# Minibinder changes against a universal stress protein

The binder covered a largely hydrophobic surface of a universal stress protein from Alphaproteobacteria: an exposed strand edge and its neighboring helices and loops. The 65-residue minibinder paired its first strand with that edge and laid its second helix alongside. All structures and binding effects were computed, not measured.

Target sequence: MAGGRDRPGPLRTPRSTMNDTPSSGPSSDHIAGQVKFLVCVDGSAPSKVAVHYACRRAKTTNGRVALLHVTQPVDFRQWSGVEEMMREERRDEAETLLNEIAADVNAFAGVMPQLMLREGRIGDEILGAIDDDPSIDLLCVGSNPAEGRGKLVSFLAGHLAGRLTIPLVVIPGTLSDEKIINIT

Starting binder: SDNEPVLIFDPRRKEIYLEDEDGRVFLGNTDEITSDEIKEMISFFVENPDLAFAVPFFEELLRDR

This is the structural model for those sequences.
Amino acid sequence: MAGGRDRPGPLRTPRSTMNDTPSSGPSSDHIAGQVKFLVCVDGSAPSKVAVHYACRRAKTTNGRVALLHVTQPVDFRQWSGVEEMMREERRDEAETLLNEIAADVNAFAGVMPQLMLREGRIGDEILGAIDDDPSIDLLCVGSNPAEGRGKLVSFLAGHLAGRLTIPLVVIPGTLSDEKIINIT
Amino acid sequence: SDNEPVLIFDPRRKEIYLEDEDGRVFLGNTDEITSDEIKEMISFFVENPDLAFAVPFFEELLRDR
């Protein structure tokens, strides 16, 4: 069985181009060396700090930022008209939030972030967003346990620790903009 | 620049680090770190304002034991 060549081998020369290298087809890395930071946002102070951190890192690494907001599903089966109205209102609020944060990102770092809106359980939707976009390289989360908001980080760590495929960065949710600049 | 680090969890290596402008400090491997070591780390972190932000991560890691 030695020498079986059922697989089309790399017998061709690896030179794929002559003139005007056509853009290589998109790869999972899309842009070599460019890091994309995912931030899950909800408008809280820790999430805003995480956004600023990701923006500073993206700026210094020539990287990109993706913002994800996750809405919880509504369930008013007896009241289907109310359910649809509630979903639309939540979607409008979420889009407003994402656009406001995107404007902050653009003003702060001069980049246009990718915006993602998902509905479901926050841990599952974070993992789904990462699975759907292999170009996402890191997940950033802010933590402020003094305000009870560290529970989000704890919840995500418990939900994500064995299922996460990219690094998690936990940022102190009380960092000032000045301190964020100094560490990035 | 203040020495307020971030916490990094690398799931492929199962490694936890603190990182600041000066570099990265290895804290442990999630498959190897013991419950007693996690408890000692939480005790140290909860008393330090610059590190208290990381306590929820370790508390959940302990809960999974």

Each round changed the incumbent, the best design so far.

## 1. Positions 7 and 60

The changes were L to W at position 7 and E to L at position 60. Strand residue L7 had touched and backbone-paired with target V170, while helix residue E60 lay against target S154, A157 and G158.

The variant was predicted to perform far worse than the incumbent. The binder shifted, W7 kept only the backbone bond, and L60 met target A161 instead. Either change could have upset the fit.

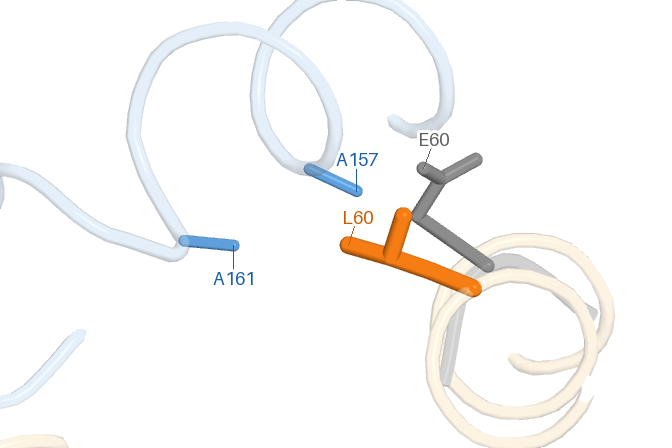
E to L at position 60 near target A157 and A161, with the old side chain gray, the new one orange and target residues blue. Throughout, dashed lines are the polar contacts of just the one model drawn; the description keeps to bonds found in a majority of the models.

## 2. Positions 6 and 11

This round combined V to M at position 6 with P to H at position 11. V6 had rested on target Y53, V169 and I171, and loop residue P11 on target L164 through P167.

The pair sharply lowered predicted affinity. In a shifted pose, M6 kept its partners, while H11 gained target L160 but left T165 and I166. Proline's compact ring may have suited that loop better, though its role was not isolated.

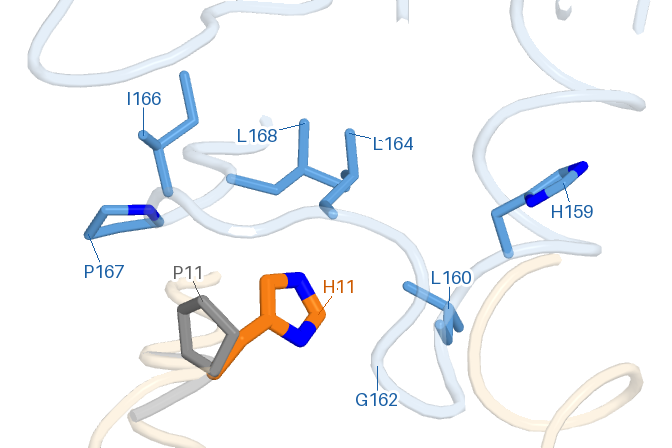
P to H at position 11, with target residues including L160, L164 and P167.

## 3. Position 40

The change was E to R at position 40, a first-helix site without steady target contact.

Binding would probably be untouched by it. R40 also stayed clear of the target, which likely made the charge reversal unimportant.

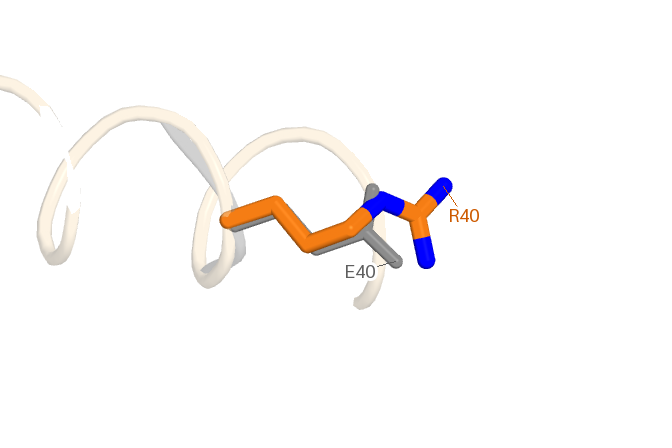
E to R at position 40, with no target residue close enough to draw.

## 4. Positions 6 and 53

V to Y at position 6 came with F to Y at position 53. V6 had occupied its patch beside target V169. Helix residue F53 had touched target S143, V170, I171 and P172, its backbone hydrogen-bonding to S143.

In silico, this looked like a major downgrade. Both tyrosines kept those partners, but binder P11 lost target L164 and binder P56 lost target P145. Added bulk may have strained the fit.

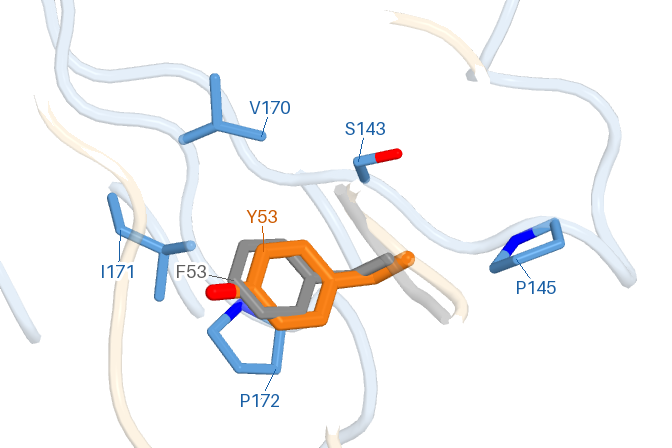
F to Y at position 53, with target S143, P145 and V170 through P172.

## 5. Positions 21 and 53

The changes were E to V at position 21 and F to L at position 53. Loop residue E21 had grazed target N182, and F53 had covered target V170 through P172.

Bearing both, the binder was expected to bind much less strongly. No reliable pose emerged. Losing the aromatic ring was a plausible cause, but so was losing the charge.

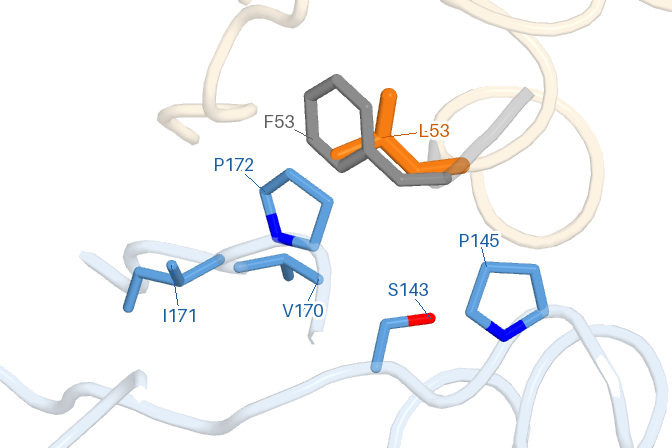
F to L at position 53, with target S143, P145 and V170 through P172.

## 6. Position 7

L to I at position 7 altered the residue paired with target V170.

The variant performed worse than the incumbent in the model. I7 retained both the packing and the backbone bond, so the contacts did not explain the loss.

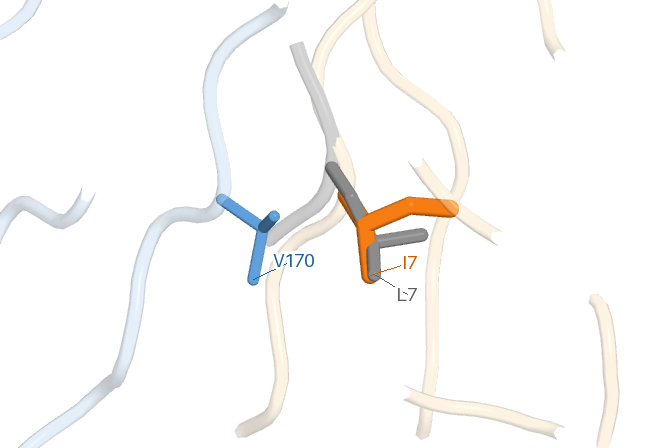
L to I at position 7, beside target V170.

## 7. Position 9

The change was F to T at position 9. This strand residue had touched target A161 and backbone-paired with target L168.

Predicted affinity fell steeply, and the binder could not be placed with confidence. Small, polar threonine probably could not replace the ring's hydrophobic surface.

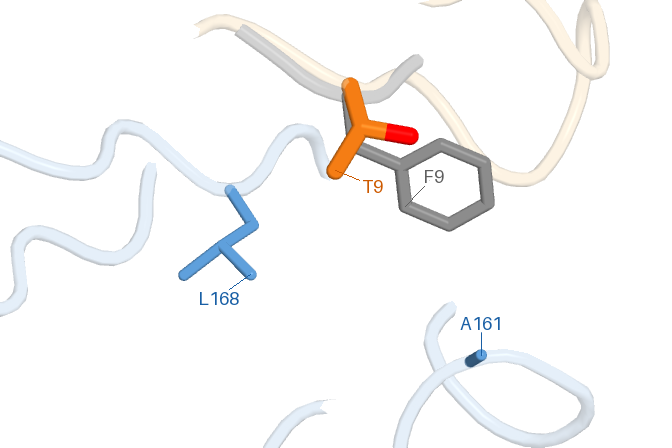
F to T at position 9, with target A161 and L168.

## 8. Positions 6 and 53

V to I at position 6 accompanied F to Y at position 53. V6 had touched target Y53, V169 and I171, and F53 had lain between target S143 and P172.

Binding would probably be improved, and this variant became the incumbent. Both residues kept their partners, and binder F57 added target V153. The variant differed from round 4's only at position 6, where isoleucine evidently fitted much better than bulky tyrosine.

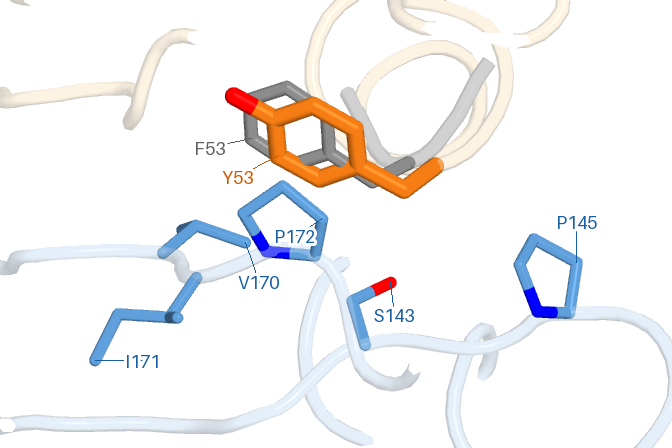
F to Y at position 53, with target S143, P145 and V170 through P172.

## 9. Position 9

Next came F to Y at position 9. In the incumbent, F9 touched target L160 and backbone-paired with target L168.

Computationally this looked like an upgrade, and it was carried forward. Y9 kept both interactions and reached target L164, which binder P11 released. Tyrosine probably helped by preserving the ring while extending its reach.

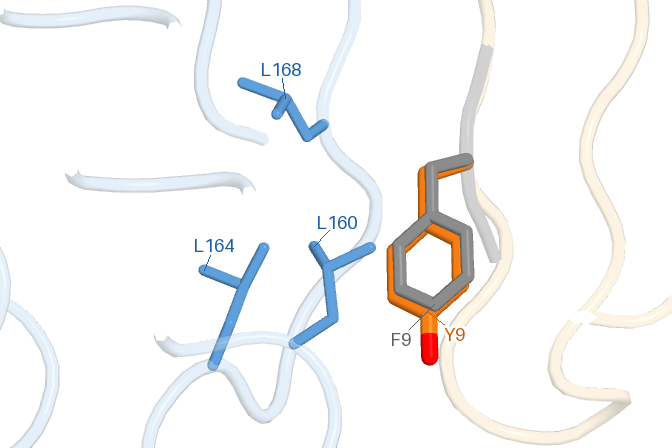
F to Y at position 9, with target L160, L164 and L168.

## 10. Positions 53 and 61

The changes were Y to F at position 53 and L to I at position 61. Binder Y53 had covered target S143 and V170 through P172, while L61 only brushed target L160.

With these substitutions, the binder was predicted to bind less strongly. F53 kept the same partners and I61 settled against target L160, so no lost contact accounted for the decline. Isoleucine's branching may have suited the helix less well.

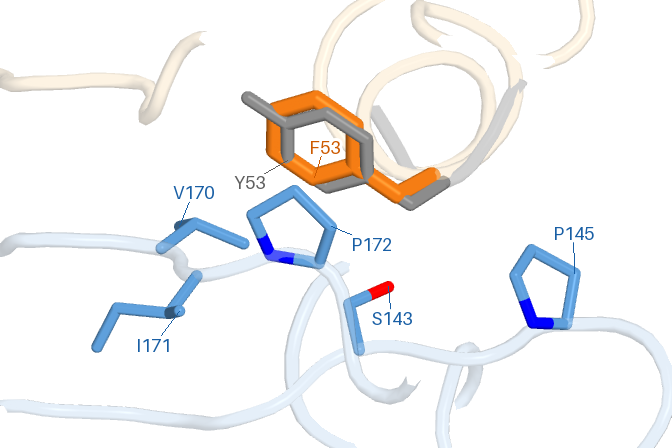
Y to F at position 53, with target S143, P145 and V170 through P172.

## 11. Positions 5 and 60

P to S at position 5 was paired with E to G at position 60. Loop residue P5 had skimmed target P172. E60 had hydrogen-bonded to target S154 and rested on S154, A157 and G158.

The variant outperformed the incumbent in the prediction and replaced it. S5 remained marginal, while G60 bonded to target S154 through its backbone. Binder D64 reached target G158, and binder E4 gained a backbone bond to target K179. Glycine may have let the helices approach, or serine may have freed the loop.

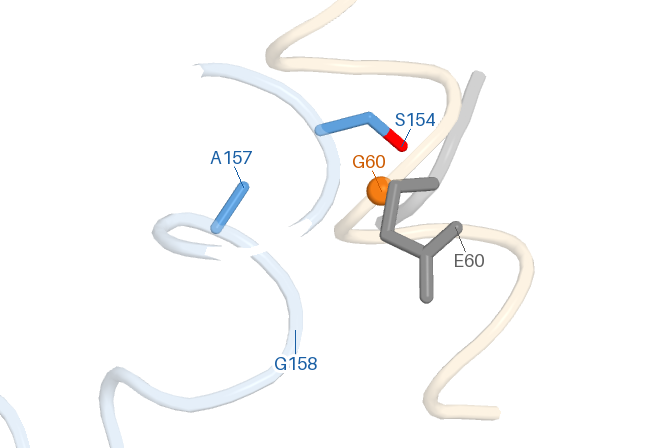
E to G at position 60, with target S154, A157 and G158.

## 12. Positions 7 and 64

This round made L to Q at position 7 and D to Y at position 64. L7 had paired with target V170, and D64 had touched target G158.

Computed affinity stayed about the same, and the incumbent remained. Q7 preserved the V170 interactions, and Y64 added target H159. New hydrogen bonds to target S176 and A161 may have offset lost packing on target I171 and L160.

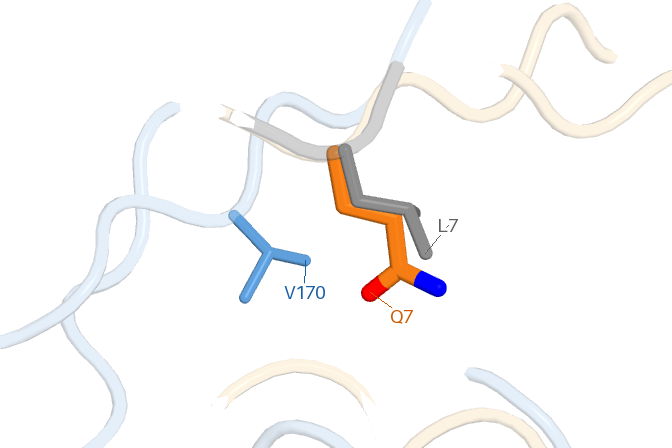
L to Q at position 7, beside target V170.

## 13. Positions 5 and 53

The changes were S to P at position 5 and Y to H at position 53. S5 had grazed target P172, and binder Y53 had spanned target S143 and V170 through P172.

Binding would probably be compromised. The binder shifted and its E4 left target K179. P5 stayed marginal, while H53 kept target S143 and P172 but lost V170 and I171. The smaller, more polar ring may have covered that patch poorly, although proline could have contributed.

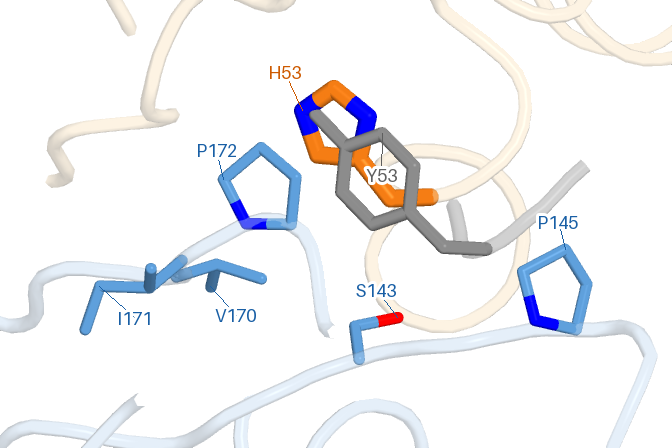
Y to H at position 53, with target S143, P145 and V170 through P172.

## 14. Position 53

Y to F at position 53 was made alone, at the ring covering target S143 and V170 through P172.

The calculation made it look like a wash, so tyrosine stayed. F53 kept every partner, suggesting that the hydroxyl was dispensable. This also implicated position 61 in round 10, though in a different background.

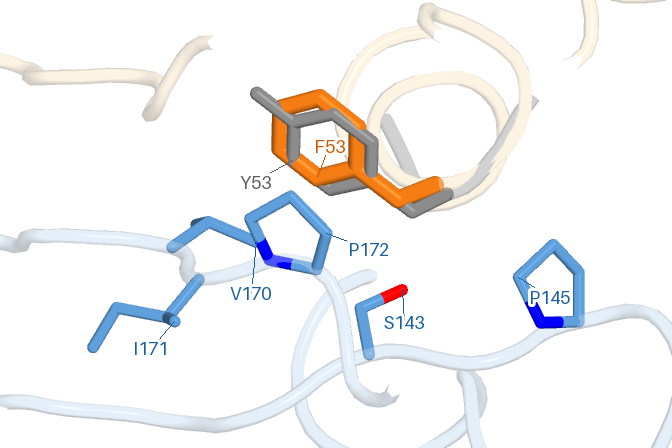
Y to F at position 53, with target S143, P145 and V170 through P172.

## 15. Position 56

The change was P to T at position 56, a helix site touching target G150 and V153.

Carrying it, the binder was expected to bind with roughly unchanged strength, and proline was retained. T56 touched only target G150, so the V153 contact apparently mattered little.

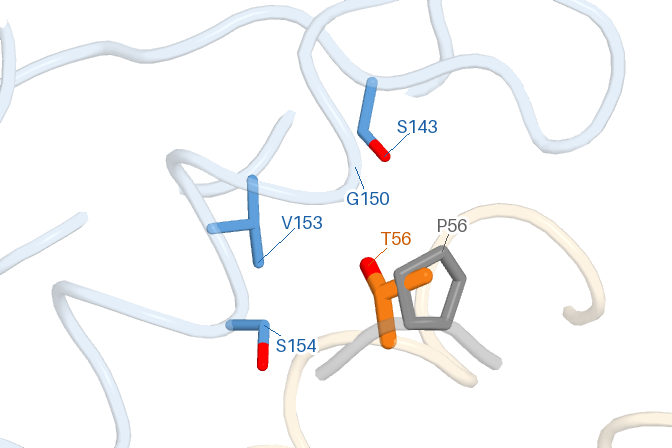
P to T at position 56, with target S143, G150, V153 and S154.

## The best design and what the target wants

The round 11 design finished best, with a confidently modelled interface and predicted binding far above the start's. It carried serine at position 5, isoleucine at 6, tyrosine at 9 and 53, and glycine at 60.

Final binder: SDNESILIYDPRRKEIYLEDEDGRVFLGNTDEITSDEIKEMISFFVENPDLAYAVPFFEGLLRDR

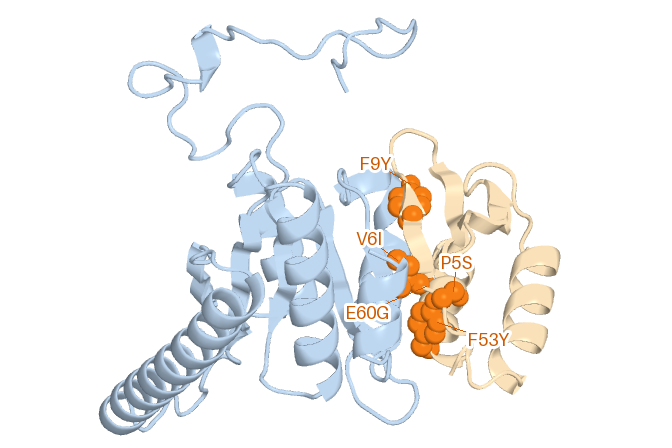
The final complex, with the target pale blue, the binder pale orange and side chains differing from the start as orange spheres.

The predictions favored a binder strand paired with target V170 and L168 through positions 7 and 9. Around it, they favored a compact hydrophobic residue at 6, leucine over isoleucine at 7, and an aromatic ring at 9, preferably tyrosine. Binder P11 covered the target's T165 to P167 loop.

On the binder's helix, tyrosine or phenylalanine suited position 53, while F57, never varied, lay against target V153, A157, L160 and L168. Glycine at 60 was favored together with serine at 5. Positions 40 and 56 tolerated the changes tried.

The predictions argued most clearly against tyrosine at 6 and threonine at 9. Tryptophan at 7, methionine at 6, histidine at 11, valine at 21, leucine or histidine at 53, leucine at 60 and isoleucine at 61 were suspect, but were tested only in combination.